# Designing an antibody Fv against a heavy-metal-associated domain protein

The target is a heavy-metal-associated domain-containing protein from Bacteroidota.

Target sequence: MRSVKKSATMAIAIVTFLAFTAFTNYKTETVKIQTSAVCGSCESTLKTALSKVDGIKSVSLNVDNAVLTVKYDSKQADTDKIRKAISLAGYDADDVKADPTAYENLHSCCKKDAVH

Starting Fv, numbered sequentially along each chain: VH: EVQLQESGPSLVKPSQTLSLTCSVTGDSVRFYPWSWIRKFPGNKLEYMGYISQDGKTNYHPSLKSRISITRDTSKNQYYLQLNSVTTEDTATYYCASPIIGVWGAGTTVTVSS VL: DIVLTQSPATLSVTPGDSVSLSCRASQSISIYLHWYQQKSHESPRLLIKYAKRLHSGIPSRFSGSGSGTDFTLSINSVETEDFGMYFCQQNQNSIWTFGGGTKLEIK

Predicted starting complex, target first:
């Protein structure tokens, strides 16, 4: 009776642990992308754009140096997809230039040469 | 705060391979693209190439046949290898991410017999 | 390669003078022009990015202007710590290039 209870409890804990470890074993990666973003409203635009990319976990912009920190599931996203999404939002992303149409649609305070 | 420090030989003989190390502190080397830049006597700066966050490289075409940029994420380092050097490769070598404004202090390499 | 021509090669001034440094590109680089300062025995320091945008921590006496092929770095009221080399750099394409530099020296 006690041995069966211990075995059942250990089996339940192992199953839940294995399910938890399988679920939490996604490869969460961090990447930092140099962008042309200039202000806090740029962060909101970039968060919205990256939310449409499968696997994005978090997005944070440092406005002082324009570096975007992106945490993502490496099974679903990669740095090329992330740079493309930033470009399509109107911002440079490392050596990927902003999509010209998206850039022109940015408010003037968000343009690359805006003075702050 | 990200900091960079170059290390390697100060003297290399012609035809040999120049190997330099950049040690990165304050953040992971895998998070940023990283460049090598050199400054010749006479203050001319040359961009040599970079390694991206996913390990892909882009080299200046004039160096493509003899340059290699690699990294080791476990040591938090990235590297320059420049093959078949000549006296024209004498320069101060910097590891850098220029647009973010992060540079190493530079290391002077002389190519001489 | 996109050639960046800086002028003058040397600029001798007294602290308190205001100066302008020129960088001219061999073809349009839009606003992809950045300015660096390098003092003796130091690494380059980013001053201005995207032609006009002052980098964080850089004094407001530095400013940048221009687009296309003609760019200017201005220093209003030069201070003694400003003497050294100034380089422009372009990244309009994947083959980055630097200008030849302007030496700012004390008269």
């Amino acid at each position: 009776m006690r041995s069966v209870k211990k075995s059942a409890t250990m089996a339940i804990a192992i199953v839940t642990f294995l399910a938890f470890t399988a679920f939490t074993n996604y490869k969460t990666e961090t990447v930092k992308i140099q962008t042309s973003a200039v202000c806090g409203s740029c962060e909101s635009t970039l968060k919205t754009a990256l939310s449409k990319v499968d696997g994005i976990k978090s997005v944070s912009l440092n406005v002082d140096n324009a570096v975007l920190t992106v945490k993502y599931d490496s099974k679903q996203a990669d740095t090329d997809k992330i740079r493309k999404a930033i470009s399509l939002a109107g911002y440079d992303a490392d050596d990927v230039k902003a999509d010209p149409t998206a850039y022109e649609n940015l408010h003037s305070c968000c343009k690359k040469d805006a003075v702050h | 705060e990200v900091q960079l420090q170059e290390s390697g030989p100060s003297l290399v003989k012609p035809s040999q391979t120049l190997s330099l190390t950049c040690s990165v502190t304050g953040d992971s080397v895998r998070f940023y693209p990283w460049s090598w830049i050199r400054k010749f006597p006479g203050n001319k700066l040359e961009y040599m190439g970079y390694i991206s966050q996913d390990g892909k490289t882009n080299y200046h075409p004039s160096l493509k046949s003899r340059i290699s940029i690699t990294r080791d994420t476990s040591k938090n380092q990235y590297y320059l290898q420049l093959n078949s050097v000549t006296t024209e490769d004498t320069a101060t070598y910097y590891c850098a991410s220029p647009i973010i404004g992060v540079w190493g202090a530079g290391t002077t390499v002389t190519v001489s017999s | 390669d996109i050639v960046l021509t800086q002028s003058p090669a040397t600029l001798s001034v007294t602290p308190g003078d205001s100066v302008s440094l020129s960088c001219r590109a061999s073809q349009s680089i839009s606003i992809y022009l950045h300015w660096y300062q390098q003092k003796s025995h130091e690494s380059p320091r980013l001053l201005i990015k995207y032609a006009k945008r002052l980098h964080s921590g850089i004094p407001s006496r530095f400013s940048g202007s221009g687009s296309g092929t003609d760019f200017t770095l201005s220093i209003n009221s030069v201070e003694t710590e400003d003497f050294g080399m100034y380089f422009c750099q372009q990244n309009q394409n994947s083959i980055w290039t630097f200008g030849g530099g302007t030496k700012l020296e004390i008269k």

All structures and binding changes here are a model's predictions for each variant, not measurements.

## CDR-H1 and its neighboring loops

The first design has tryptophan in place of VH Phe31 and lysine in place of VL Tyr32. Predicted affinity falls sharply. In the parent sequence, VH Phe31 rests against target Thr30 and Lys32, while VL Tyr32 hydrogen-bonds to target Asp92 and Lys112. The model cannot place the variant reliably, so its contacts are unknown and either replacement could be responsible.

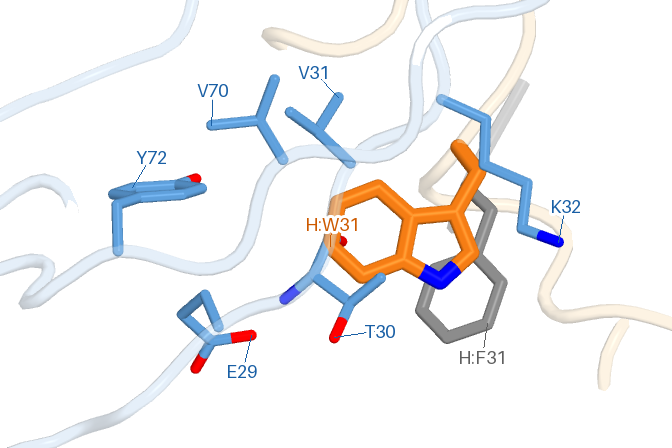
Tryptophan (orange) in place of VH Phe31 (gray), overlaid on the parent's pose near target Thr30, Val31 and Lys32 (blue). Dashes in these pictures mark polar contacts in a single prediction; a bond that most other predictions lack is treated as absent in the text.

With tyrosine in place of VH Phe31 and glutamate in place of VH Asp54, predicted binding is weaker. The tyrosine keeps the packing but loses a backbone hydrogen bond to target Lys32. The longer glutamate reaches target Arg83 to form a salt bridge, but the bridge from VH Lys56 to target Asp80 disappears, as does the hydrogen bond from VL Tyr50 to target Asp92.

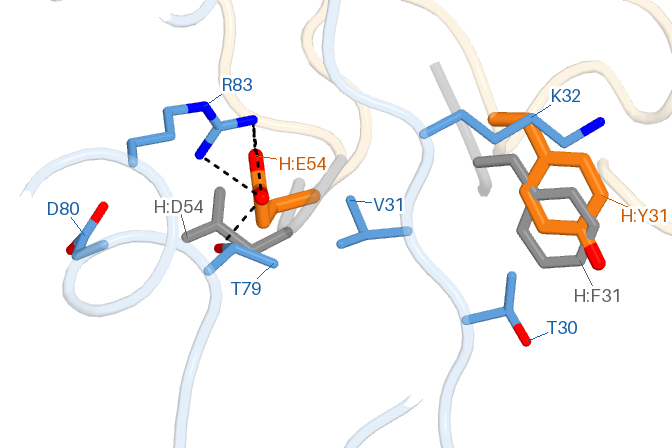
Tyrosine at VH 31 and glutamate at VH 54, with target Lys32, Thr79, Asp80 and Arg83.

A design with tryptophan in place of VH Tyr32, lysine in place of VL Ile31 and histidine in place of VL Lys49 scores far below the parent sequence. The tryptophan stays against target Lys32 and adds Val67. The new lysine loses contact with target Lys112, perhaps through charge repulsion, and the framework histidine gives up only marginal contacts. These modest shifts do not explain so large a drop.

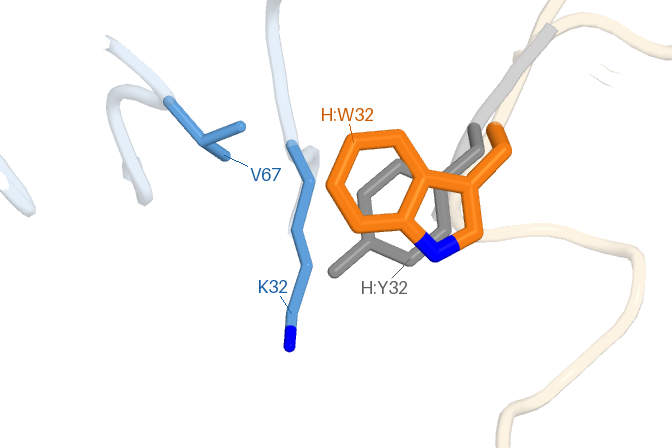
Tryptophan in place of VH Tyr32, beside target Lys32 and Val67.

## CDR-H3 and the light-chain loops

Leucine in place of VH Ile99, together with glutamine in place of VH Ile100, is predicted to be helpful. The leucine lies against target Gln34, as its predecessor does. Whereas VH Ile100 only grazes the target, the glutamine packs against target Asn65 and Val67 and makes a backbone hydrogen bond to Gln34. An unbranched polar side chain plausibly suits this partly polar patch, although the two replacements are not tested separately. This design becomes the parent sequence.

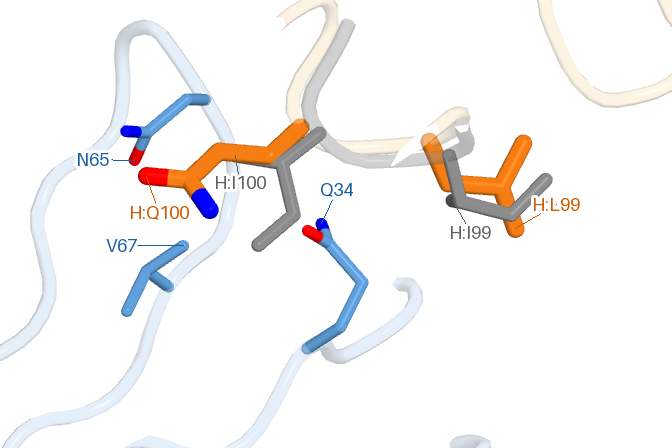
Leucine at VH 99 and glutamine at VH 100, with target Gln34, Asn65 and Val67.

Next come phenylalanine in place of VH Tyr32 and alanine in place of VL Tyr50. By the model, this design is much less likely to bind. Phenylalanine lacks a hydroxyl, and the hydrogen bond that VH Tyr32 now makes to target Lys32 is lost. Alanine is too short to reproduce the contacts of VL Tyr50, which covers target Ser36 and Lys112 and hydrogen-bonds to Asp92. VH Gln100 also loses its bond to target Gln34.

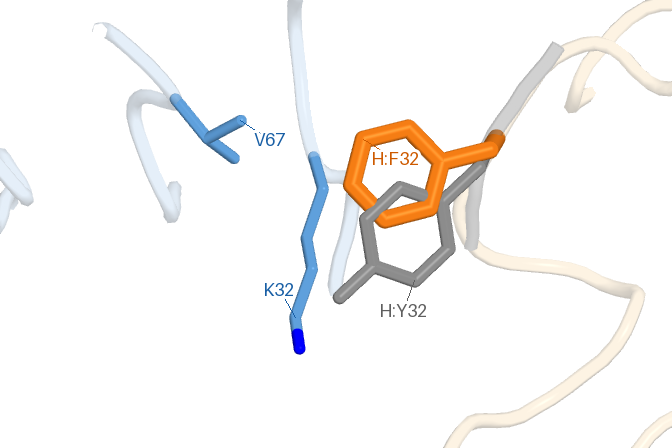
Phenylalanine in place of VH Tyr32, near target Lys32 and Val67.

With leucine in place of both VL Ile31 and VL Gln92, predicted affinity rises. VL Leu31 retains contact with target Asp113 but not Lys112, and VL position 92 only brushes target Lys97 before and after. The contacts offer no clear reason for the gain. Both leucines are carried forward in the parent sequence.

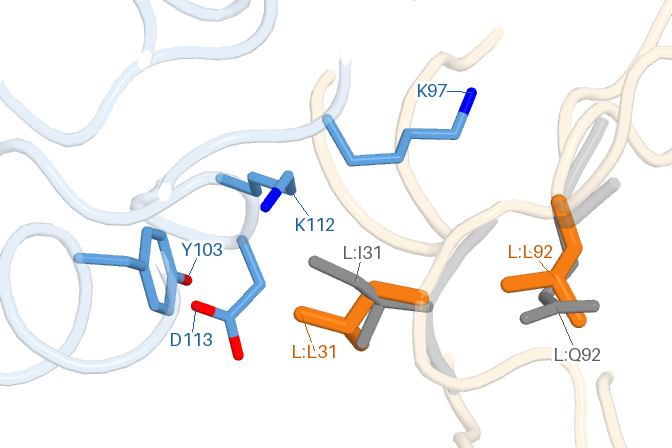
Leucines at VL 31 and 92, with target Lys97, Lys112 and Asp113.

## The target strand around Lys32

Glutamate in place of VH Asp27, combined with tryptophan in place of VH Tyr32, is predicted to be very harmful. The glutamate preserves the salt bridge to target Lys32. The tryptophan again touches target Val67, but makes no hydrogen bond to Lys32. Meanwhile, VH Leu99 and Gln100 lose their hold on target Gln34, suggesting that the added bulk disturbs the seating of CDR-H3.

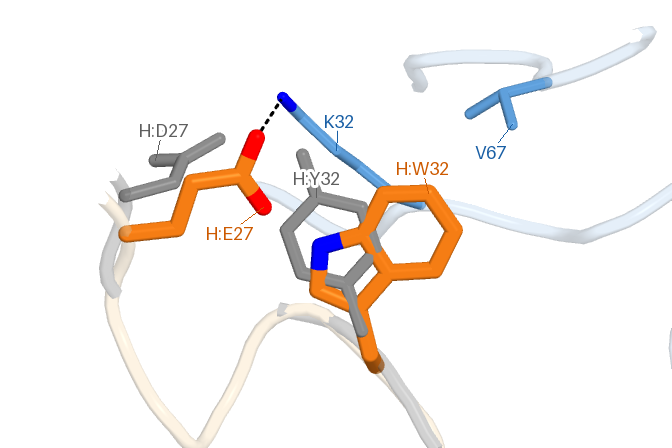
Glutamate at VH 27 and tryptophan at VH 32, with target Lys32 and Val67.

The following design has tyrosine in place of VH Arg30, glycine in place of VL Tyr50 and glutamine back in place of VL Leu92. Predicted binding is much weaker. Neutral tyrosine cannot keep the arginine's salt bridge to target Glu29, and glycine abandons every contact of VL Tyr50. The glutamine remains peripheral, while a salt bridge between VL Lys52 and target Asp113 also breaks. Several losses probably add together.

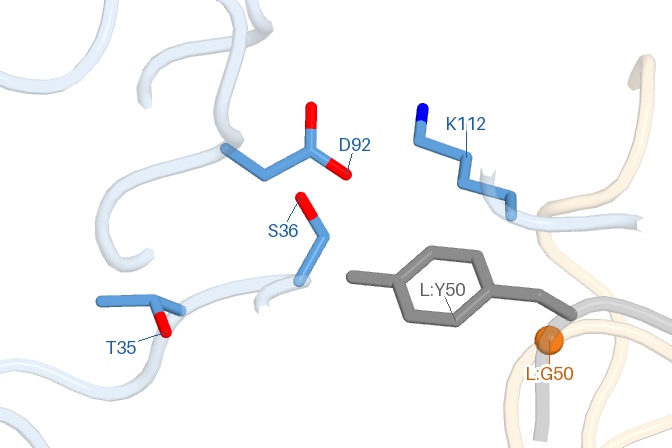
Glycine in place of VL Tyr50, near target Ser36, Asp92 and Lys112.

Proline in place of VH Arg30 and leucine in place of VH Phe31 give a design that scores below the parent sequence. The leucine reproduces the packing on target Thr30 and Lys32, along with the backbone hydrogen bond. Proline, however, makes no lasting contact, leaving target Glu29 without that charged partner. This is a plausible cause, though VH Tyr32 also loses its hydrogen bond to target Lys32.

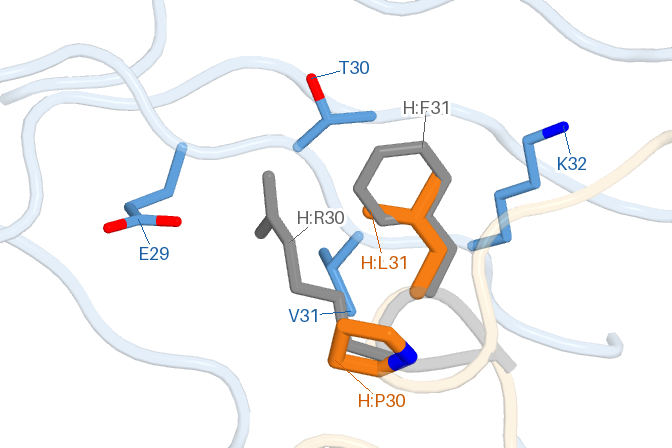
Proline at VH 30 and leucine at VH 31, with target Glu29, Thr30 and Lys32.

Tyrosine in place of VH Phe31 and glutamate in place of VH Asp54 now return on the current parent sequence. This time the pair is predicted to be harmless, though no improvement, and is not kept. The backbone bond to target Lys32 survives. The glutamate trades a hydrogen bond to target Thr79 for a salt bridge to Arg83, while remaining near the like-charged Asp80. The effect of the same replacements evidently depends on their background.

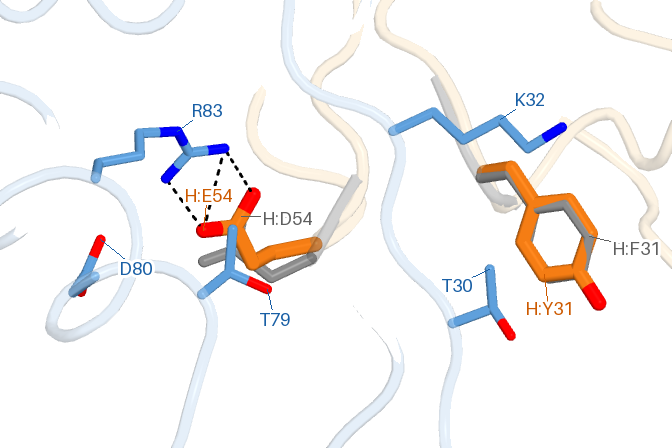
Tyrosine at VH 31 and glutamate at VH 54, beside target Thr30, Lys32, Asp80 and Arg83.

## CDR-L3 and the surrounding contacts

A design with serine in place of VH Pro33, leucine in place of VL Ser94 and serine in place of VL Trp96 is more likely to bind, by the model. Neither new serine holds the target, and the residues they replace make little or no contact. The leucine reaches target Asp95, which the shorter VL Ser94 does not, and VH Tyr50 now packs there too. Closer enclosure of this aspartate may outweigh the loss of the hydrogen bond from VH Tyr32 to target Lys32. All three replacements enter the parent sequence.

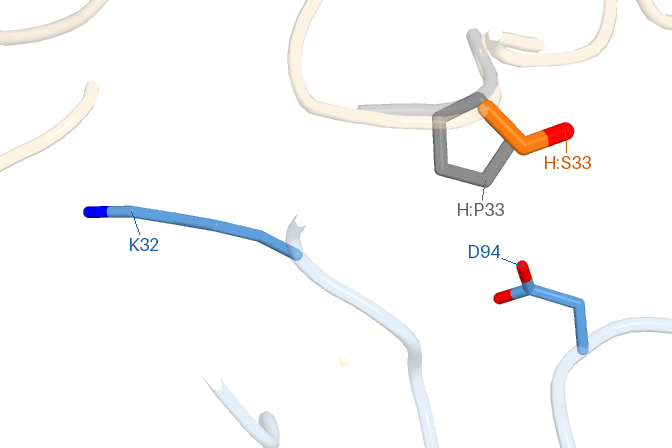
Serine in place of VH Pro33, near target Lys32 and Asp94.

Predicted affinity falls with serine in place of VH Phe31, leucine in place of VH Gln100 and alanine in place of VL Leu31. The serine and leucine both keep their backbone hydrogen bonds, which need no particular side chain. However, the serine loses target Thr30, and the leucine loses target Asn65 and Val67. The alanine still touches target Asp113 and adds Lys112, so reduced VH packing is the likelier explanation.

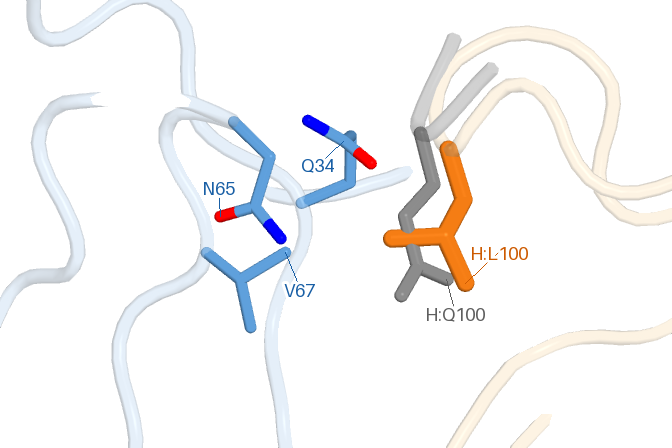
Leucine in place of VH Gln100, with target Gln34, Asn65 and Val67.

With aspartate in place of VH Leu99 and arginine in place of VL Tyr50, the design scores far below the parent sequence. The short, charged aspartate scarcely reaches target Gln34. Arginine might seem a natural partner for target Asp92, but it retains only Ser36, perhaps because target Lys112 repels it. The disruption extends to VH Phe31 and Gln53, which lose hydrogen bonds to target Lys32 and Arg83, respectively.

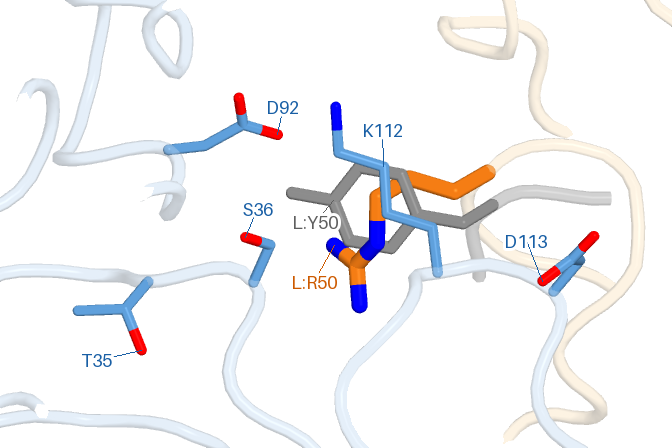
Arginine in place of VL Tyr50, near target Ser36, Asp92 and Lys112.

Tyrosine in place of VH Phe31 and aspartate in place of VL Asn91 leave predicted binding about unchanged. The tyrosine repeats the phenylalanine's contacts. The aspartate keeps a backbone hydrogen bond to target Lys97, but its charge produces no salt bridge. The parent sequence is retained.

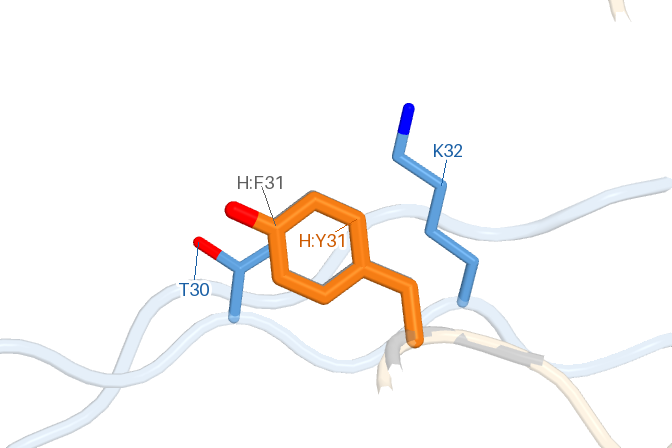
Tyrosine in place of VH Phe31, beside target Thr30 and Lys32.

Aspartate in place of VH Phe31, with valine in place of VL Leu31, makes predicted binding much weaker. The aspartate keeps the backbone bond to target Lys32, but forms no salt bridge and loses Thr30. The valine touches target Lys112 and Asp113, much as the original isoleucine does, while VH Gln100 loses target Asn65. As with serine, a small polar side chain appears to be a poor substitute for the ring at VH 31.

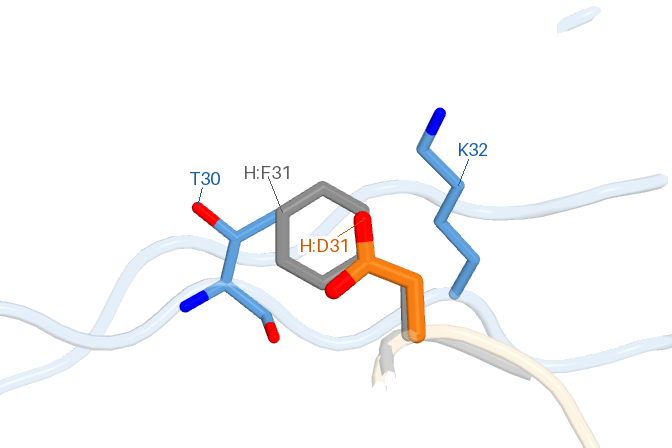
Aspartate in place of VH Phe31, near target Thr30 and Lys32.

## What the target wants

The best design carries VH Ser33, Leu99 and Gln100 with VL Leu31, Leu92, Leu94 and Ser96. It scores far above the starting Fv, and the model is confident in its interface.

Final sequence: VH: EVQLQESGPSLVKPSQTLSLTCSVTGDSVRFYSWSWIRKFPGNKLEYMGYISQDGKTNYHPSLKSRISITRDTSKNQYYLQLNSVTTEDTATYYCASPLQGVWGAGTTVTVSS VL: DIVLTQSPATLSVTPGDSVSLSCRASQSISLYLHWYQQKSHESPRLLIKYAKRLHSGIPSRFSGSGSGTDFTLSINSVETEDFGMYFCQQNLNLISTFGGGTKLEIK

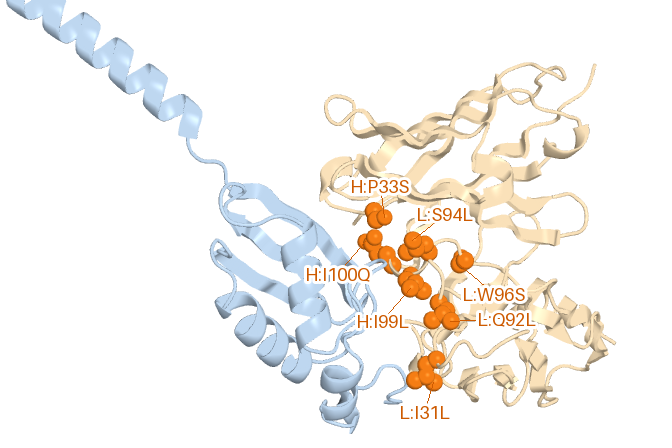
The final complex, with the target pale blue, the Fv pale orange and the changed side chains as orange spheres.

Along the target's Glu29 to Gln34 strand, the predictions favor complementary charges at VH Asp27 and Arg30, phenylalanine or in some backgrounds tyrosine at VH 31, and tyrosine at VH 32. VH Gln53, never varied, hydrogen-bonds to target Lys32, Arg83 and Asp94. In CDR-H3, the favored pair is leucine at VH 99 against target Gln34 and glutamine at VH 100 against target Asn65 and Val67.

On the light chain, the predictions favor tyrosines at VL 32 and 50, whose rings pack against target Lys112 while they hydrogen-bond to Asp92. Leucines at VL 31 and 94 cover target Asp113 and Asp95, and VL Arg53 and Asn91 add hydrogen bonds involving the backbone.

The model disfavors designs that replace any of these three tyrosines (VH 32, VL 32 or VL 50), remove the charge at VH 30, put a small polar residue at VH 31 or put aspartate at VH 99. Because every design combines replacements, these preferences for individual positions remain inferences.